# Mutational analysis of a minibinder against a Suppressor of fused-like domain

## The starting complex

The starting design is an 89-residue helical minibinder docked against a Suppressor of fused-like domain-containing protein from Eubacteriales. All structures and outcomes are computed rather than measured, with each effect resting on a model's assessment of the predicted interface.

Target sequence: MAVFMLRYQKITKGGHDMNQKEMDTLIKHYDTYFKQNDCRVLHPVVMEPHIDALLYAPNEAYPFWKLVTAGASDYKMNAPKGALGNRNEYMMFIDASEDMDDQETANWYFAQLMEVALYPKSFNCFITYGHSIEWPAEDGEEMVGAYLEMPQVIDDVGVLRCKLGMLKTAVCLQVVLLNRAEVDRLVEIGPEQFSYFLYPDDGDLHFICERKRSDKF

Starting binder sequence: MSKYEKIEDLLDKIEENYKSPELKKYLAELREEFGKVFKDDEEAKDNLENFIEFILQINEDEEDPDEESDGFVETFIRRMKKYLRRFMR

Structure prediction before any mutation:
């Protein structure tokens, strides 16, 4: 039996602020900065707010998977003065060795992305780059949290903000999954030092997600 | 190496002076020097223009160029410097 995904085309329904024009604008934004236009929609979990995930395959420019939200920005956070923005979308960049055609693997990454995307509404809080989220360890899983960063692996800084309307801009943040040792290190040294350590001036990128990996510290 | 050095010096000046009236002068110098190095690289020039736009947006509202604004500027500067290093290797 062949199972296939179609490029997301549907109009958002009930409880959503994002209309079709906004959705098309966001997809065009991702297409532009990822240098590809062949995303697949992962099957959304019915939830409030409704958030879709779009999956882009590795390409020559960016040889990793891109798993990104569409609809998280429907939730307006209570942002402090001077914040980069008050509506987020989330982008997870996943090592090319992960088999995102395997349903269990794709569902696992989707669940991690949703832990982050649903967090602001669930806890009535503001999150942005430099912030982190922890969740309870599950048996057999190494990743216990997420760290939000400006998108480090996409060359053009224009990826960071998508204007959806005159008064509505989505801030597109990179999500980095962390194991226990990395969360503990983040707490120990703080986000400024942690980001510098993960993305050293003369080093390789350490922000690509893997479900299982050696500690970065 | 020396052709990127002026660009990096300008980035340092922008970071140190982004609250100063001279910010736009340093941004104009940056655009000029970057344009000399990346004359035929439209992607690089687009990246620079997006960078300049974000720096100006941070200062657009004089209401609060505070410590959080300092963190945003530092992040954008570090990102642009890392972008440049891809071409220096």
């Amino acid at each position: 039996m062949a199972v296939f995904m179609l490029r997301y085309q549907k109009i958002t329904k009930g409880g959503h602020d994002m209309n079709q024009k906004e959705m098309d604008t966001l997809i065009k934004h991702y297409d532009t900065y990822f240098k590809q236009n062949d995303c697949r929609v992962l099957h959304p979990v019915v939830m409030e707010p409704h958030i879709d995930a779009l999956l882009y395959a590795p390409n020559e420019a960016y040889p990793f998977w891109k798993l990104v939200t569409a609809g998280a920005s429907d939730y307006k956070m209570n942002a402090p003065k001077g914040a980069l923005g008050n509506r987020n979308e989330y982008m997870m960049f996943i090592d090319a060795s992960e088999d995102m055609d395997d349903q269990e693997t794709a569902n696992w990454y989707f669940a991690q992305l949703m832990e982050v995307a649903l967090y602001p509404k669930s806890f009535n809080c503001f999150i942005t780059y430099g912030h982190s989220i922890e969740w309870p360890a599950e048996d057999g899983e190494e990743m216990v949290g997420a760290y939000l960063e400006m998108p480090q692996v996409i060359d053009d800084v224009g990826v960071l903000r998508c204007k959806l309307g005159m008064l509505k801009t989505a801030v597109c943040l990179q999500v980095v999954l962390l194991n226990r040792a990395e969360v503990d290190r983040l707490v120990e040294i703080g986000p400024e030092q942690f980001s510098y350590f993960l993305y050293p001036d003369d080093g390789d990128l350490h922000f690509i997600c893997e479900r299982k990996r050696s500690d970065k510290f | 190496m020396s052709k990127y050095e002026k660009i990096e010096d300008l980035l340092d000046k922008i970071e140190e002076n982004y609250k100063s009236p001279e910010l736009k002068k340093y941004l104009a110098e940056l655009r000029e020097e970057f344009g000399k190095v990346f004359k035929d690289d439209e992607e690089a020039k687009d990246n620079l223009e997006n960078f300049i736009e974000f720096i100006l947006q941070i200062n657009e509202d004089e209401e609060d160029p505070d410590e959080e604004s300092d963190g945003f500027v530092e992040t954008f500067i570090r990102r642009m410097k890392k972008y440049l290093r891809r071409f220096m290797r």

The binder meets the target through helices 3 and 4. Helix 3 runs along target residues D155 to R161 and forms a salt bridge to target K35. Helix 4 sets binder F72, T75 and F76 against target M150, then continues toward target Y196, Y199 and D155. Each trial mutates the incumbent, the best design so far, and is compared with it.

## Helix 4 and the loop before it

Trial 1 introduces R79H in helix 4, where the arginine hydrogen-bonds to the backbone of target P151, I154 and D155 and rests against V157. Carrying R79H, the binder is predicted to attach more firmly, and this variant becomes the incumbent. The histidine keeps the bonds to I154 and D155 and the V157 contact, gives up P151, and adds packing against target Q152. A compact ring may satisfy this loop's backbone with less loss of flexibility than a long arginine.

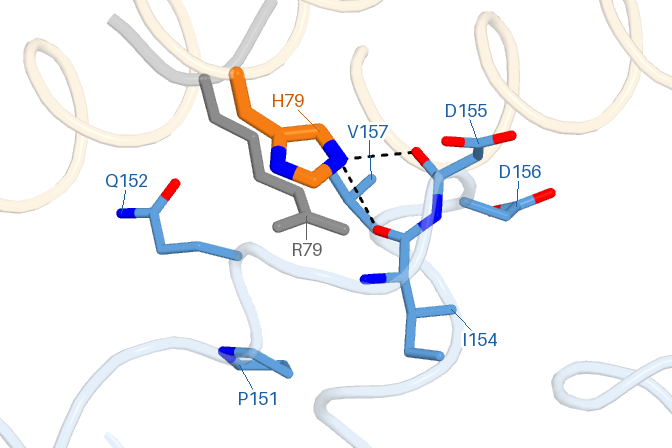
R79H beside target Q152, I154, D155 and V157, with the old side chain in gray, the new one in orange and target residues in blue. Dashes in these pictures mark polar contacts in a single prediction; the text counts only contacts that most of the models share.

Trial 2 makes D66T at a binder loop position with no persistent target contact. The predicted result is that binding holds steady, and the incumbent stays. The threonine only grazes target K81 and G82, probably too lightly to matter.

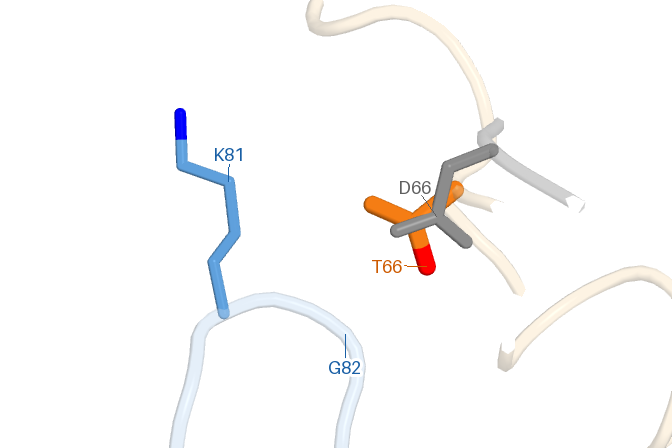
D66T near target K81 and G82.

Trial 3 combines F76N and R78Y in helix 4. Binder F76 lies against target M150 and L160, while R78 contacts Y196, hydrogen-bonds to the Y199 backbone and forms a salt bridge with D201. For this binder, the pair is predicted to hinder binding severely. No reliable pose emerges, so new contacts cannot be assigned. Placing a polar amide on a hydrophobic patch and removing a charge pair are both plausible causes, and the trial does not separate them.

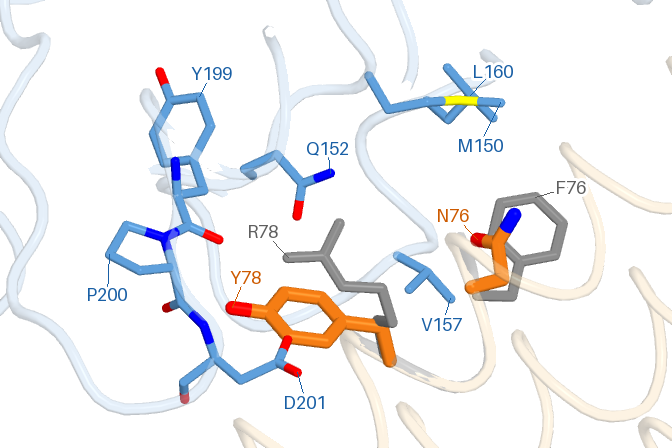
F76N and R78Y overlaid on the incumbent's pose, with target M150, L160, Y199 and D201.

## Around target R161 and the D155 loop

Trial 4 makes F54E in helix 3, replacing a ring that sits against target V157, G158 and R161. The mutation makes the modelled binder engage the target better, and it is carried forward. The glutamate lies along R161 and forms a salt bridge with it, while binder Q57 loses its hydrogen bond to that arginine. Charge pairing appears to be worth more here than the aromatic packing it replaces.

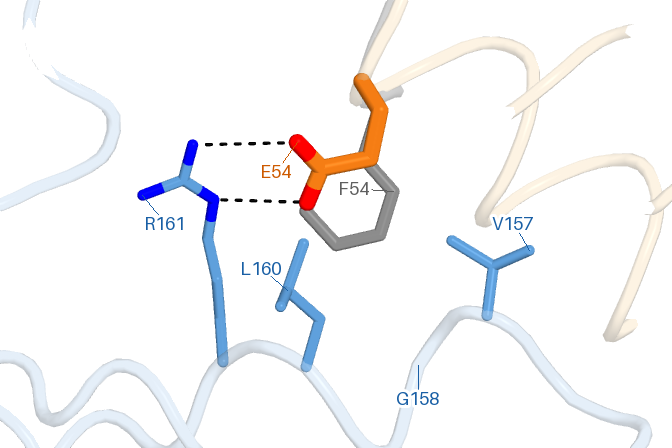
F54E among target V157, G158, L160 and R161.

Trial 5 pairs E54S with E74K. Binder E54 holds the salt bridge to target R161, and E74, in helix 4, packs against and hydrogen-bonds to target Y196. As a consequence of the two mutations, predicted binding worsens. The serine only brushes V157 and R161, and the lysine finds no lasting partner. Binder D61 picks up a salt bridge to R161, apparently too little to compensate, but either mutation could account for the decline.

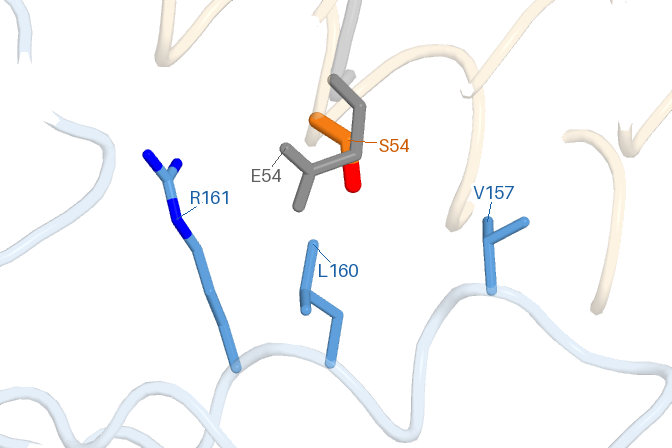
E54S beside target V157, L160 and R161.

Trial 6 combines L48V, at a helix 3 position with no steady target contact, and H79E, at the histidine that bonds to the backbone of target I154 and D155. Under this variant, the modelled interaction is strongly disfavoured, and no dependable pose is found. Glutamate normally cannot donate hydrogen bonds to backbone carbonyls, and it would bring negative charge close to target D155. That makes H79E the likelier cause, although L48V could disturb the binder's own packing.

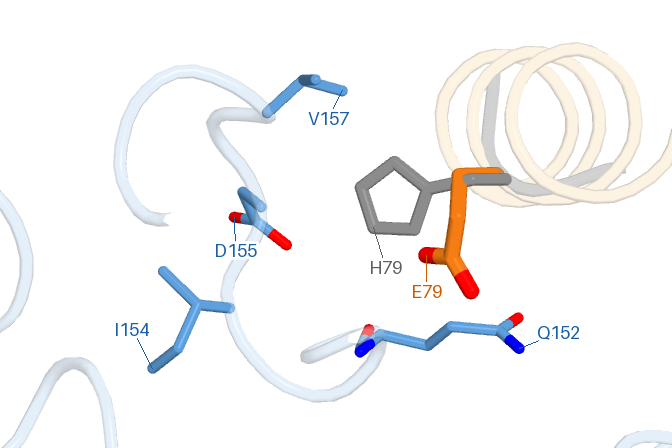
H79E overlaid on the incumbent's pose, with target Q152, I154, D155 and V157.

Trial 7 makes E54R, replacing the glutamate paired with target R161. Carrying E54R, the binder is expected to attach far less firmly. The model cannot place it with confidence. The likely reason is that an attraction has become a repulsion between two arginines.

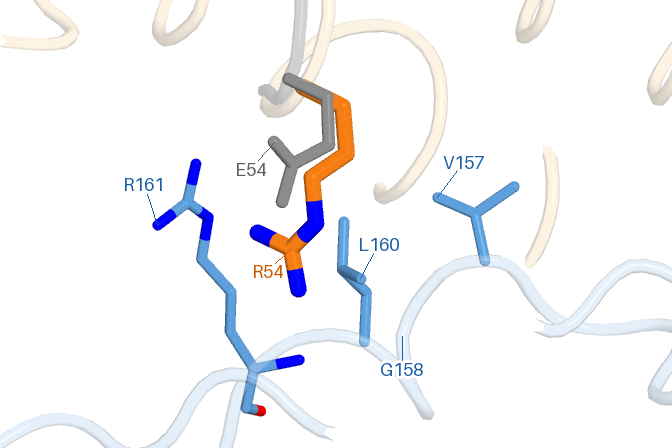
E54R overlaid on the incumbent's pose, with target V157, G158, L160 and R161.

Trial 8 exchanges the same R161-bound glutamate for a small hydrophobic residue, E54V. Here predicted binding deteriorates. The valine makes only glancing contact with target L160, and binder Q57 regains its hydrogen bond to R161. A neutral side chain seems to forfeit the salt bridge without incurring the additional penalty of a like charge.

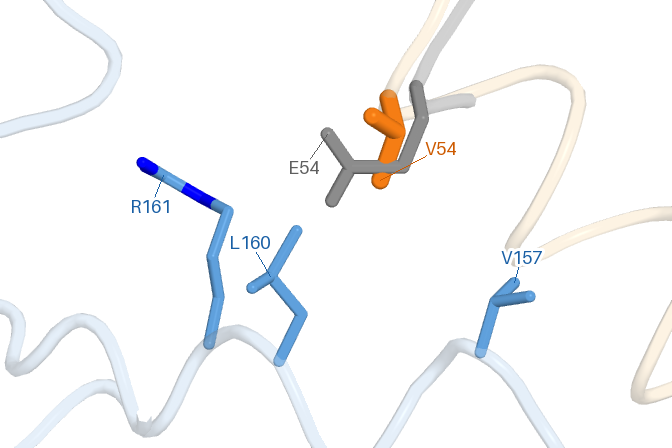
E54V near target V157, L160 and R161.

## The Y129 and K35 edges

Trial 9 combines D46R in helix 3 with G71H in helix 4. Binder D46 lightly contacts target D156, and G71 just reaches target Y129. For this binder, the pair is predicted to help binding greatly, and both mutations enter the incumbent. The histidine packs against target Y129 and E192, while R46 still only skims D156. Elsewhere, binder E54 gains contact with target L160, F76 with V157, and R78 a hydrogen bond to S195.

The histidine plausibly fills space that glycine left empty and steadies the helix, while D46R may relieve repulsion from target D156. Neither mutation is tested alone, so the gain belongs to the pair.

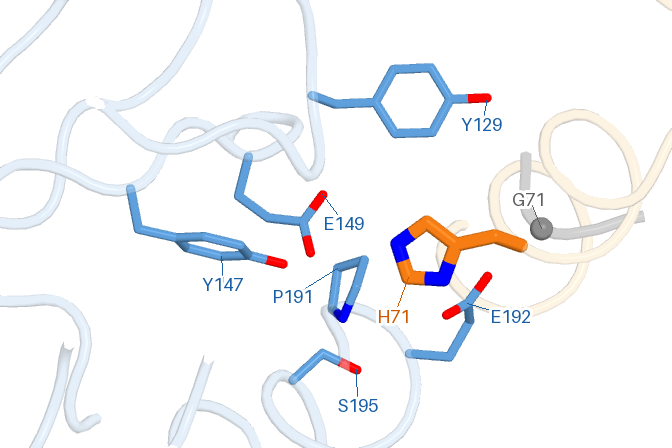
G71H with target Y129, E192 and their neighbours.

Trial 10 pairs D66T, at the loop position that has no regular target partner, with E68S in helix 4, where the glutamate's backbone hydrogen-bonds to target Y129. In the model, the variant binds about as well as the incumbent, which is retained. T66 stays clear of the target. S68 keeps the backbone bond and adds a side-chain hydrogen bond and packing with Y129, and binder R46 forms a salt bridge with target D156. The extra contacts bring no evident benefit.

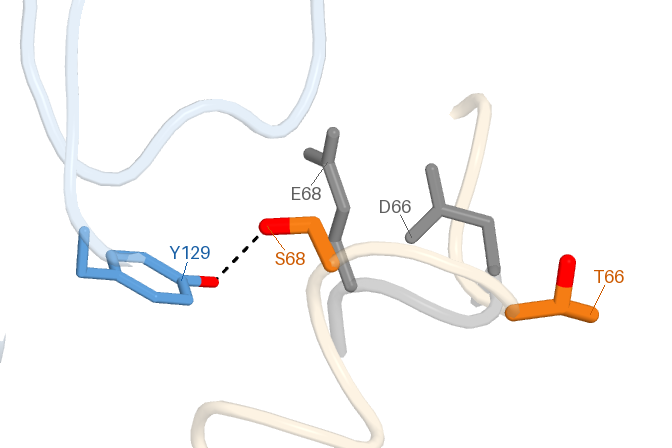
E68S and D66T, shown with target Y129.

Trial 11 combines E43T and T75I. Binder E43, in helix 3, forms the salt bridge with target K35, and T75, in helix 4, rests on target M150. With both mutations in place, computed binding worsens. T43 loses K35 and only grazes D156, while I75 spreads across target Y129, M150 and Q152. Binder R46 again pairs with D156, but the E54–L160, H71–Y129 and R78–S195 contacts between binder and target disappear. The lost charge pair, crowding by isoleucine, or both may be responsible.

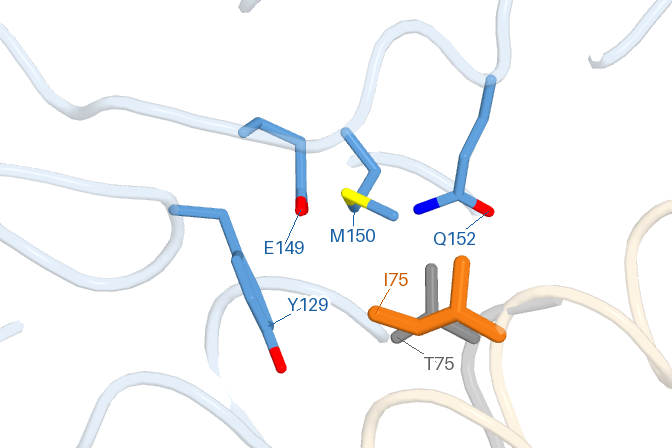
T75I among target Y129, E149, M150 and Q152.

## The Y196 to D201 flank and the periphery

Trial 12 makes R78G in helix 4. The arginine packs against target Y196 and Y199, hydrogen-bonds to S195 and the Y199 backbone, and pairs with D201. Under R78G, the interaction is predicted to be disfavoured. Glycine keeps none of these contacts and may also loosen the helix. The site appears to suit a long side chain that can lie along the tyrosines and end in a positive charge.

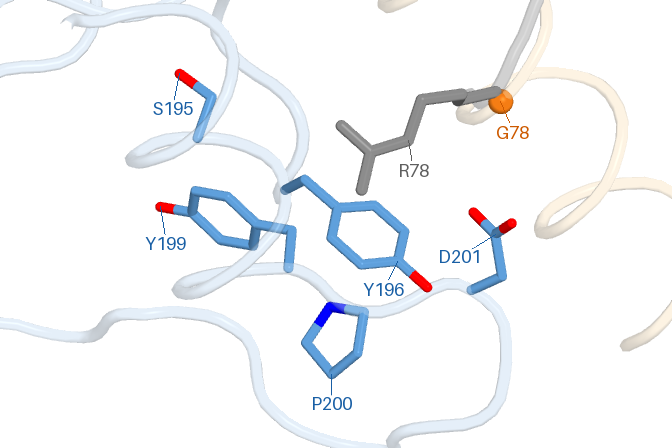
R78G beside target S195, Y196, Y199, P200 and D201.

Trial 13 combines E43T, at the partner of target K35, with P65A, at a binder loop position without sustained target contact. Carrying both, the binder is predicted to attach less firmly. A65 remains away from the target, and T43 again trades the salt bridge for a faint contact with D156. The recurrence points toward E43T, although this trial cannot exclude an effect of the proline's removal.

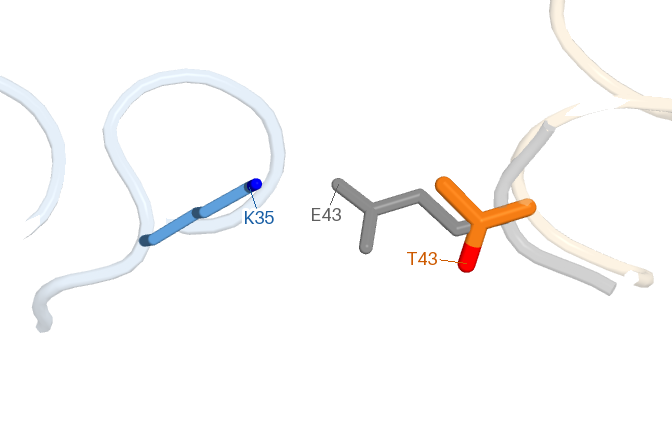
E43T with target K35.

Trial 14 tests E68S alone, at the residue whose backbone bonds to target Y129. Predicted binding holds steady, and the incumbent is unchanged. The serine keeps only the backbone bond, without the additional contacts of trial 10. A main-chain interaction would explain why either side chain serves.

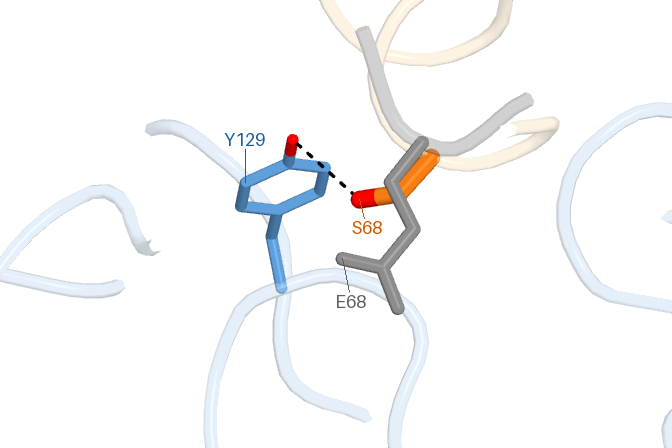
E68S next to target Y129.

Trial 15 applies D66T alone to the present incumbent, in which the aspartate still has no stable target contact. The mutation is predicted to be binding-neutral and is not retained. The threonine also stays clear of the target, consistent with a position outside the working interface.

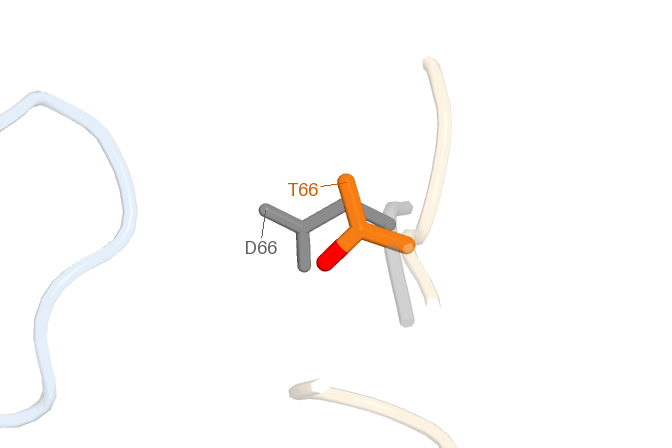
D66T, with no target residue close enough to be drawn.

Trial 16 pairs E54D with K82I. Binder E54 contacts target L160 and forms its salt bridge with R161, while K82, in helix 4, lies on target Y199 and hydrogen-bonds to the P200 backbone. The pair makes the modelled binder engage the target far worse, leaving no trustworthy pose. Aspartate keeps the charge but may be too short for the same pairing. Isoleucine cannot make lysine's side-chain hydrogen bond and removes a positive charge near an acidic target loop. The two effects cannot be separated.

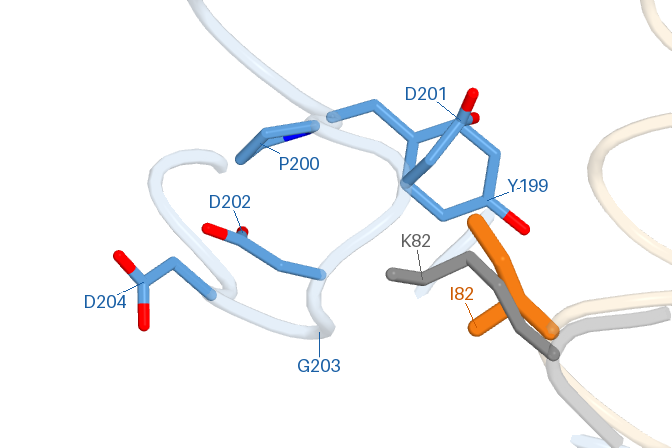
K82I overlaid on the incumbent's pose, with the target loop from Y199 to D204.

Trial 17 tests P65A alone, at the loop proline that makes no lasting target contact. Computed binding holds, and the incumbent stays. The alanine likewise has no target partner. This implicates E43T in the decline of trial 13, probably through loss of the salt bridge to target K35.

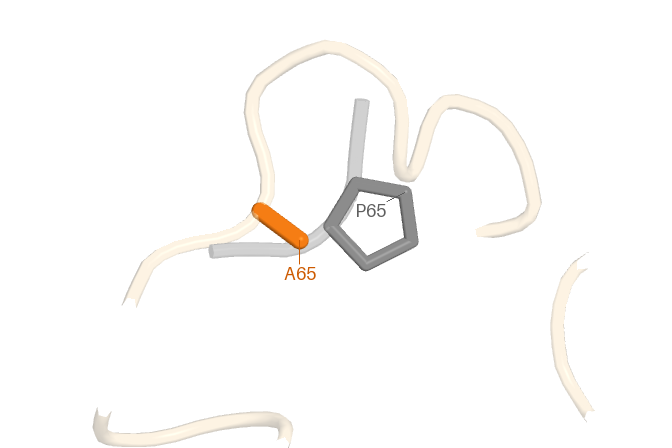
P65A, with no target residue near enough to be shown.

## The resulting complex

The best design is the trial 9 variant, which carries D46R, F54E, G71H and R79H. Its interface is modelled with confidence, and it is predicted to bind far better than the starting design.

Final binder sequence: MSKYEKIEDLLDKIEENYKSPELKKYLAELREEFGKVFKDDEEAKRNLENFIEEILQINEDEEDPDEESDHFVETFIRHMKKYLRRFMR

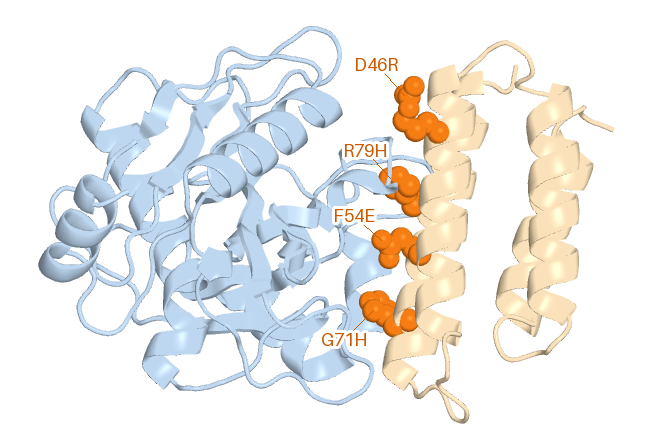
The whole final complex, with the target in pale blue, the binder in pale orange and side chains that differ from the start as orange spheres.

## What the target asks of a binder

The predictions favor a hydrophobic centre surrounded by well-matched polar groups. Binder F72, T75 and F76 cover target M150, with the phenylalanines also reaching L160, although none is varied alone. Histidine is preferred to arginine at binder position 79, against the backbone of target I154 and D155. Histidine at 71, beside target Y129 and E192, is favored together with arginine at 46.

Around this centre, the predictions favor glutamate at binder position 54 for target R161, glutamate at 43 for K35, and arginine at 78 for the surface from S195 to D201. Binder N47, N50, Y83 and R86 engage the region of target D155 and D156 in both the starting and final designs but are untested. E74 and K82 are reasonable to keep, on evidence from paired mutations only.

The clearest changes to avoid are a positive charge facing target R161, a small neutral residue at binder position 54, and removal of the side chain at 78. An acid at 79, a polar residue at 76 and a shorter acid at 54 are suspect, though each appears only alongside another mutation. Binder positions 65, 66 and 68 tolerate the substitutions tried, with no predicted gain.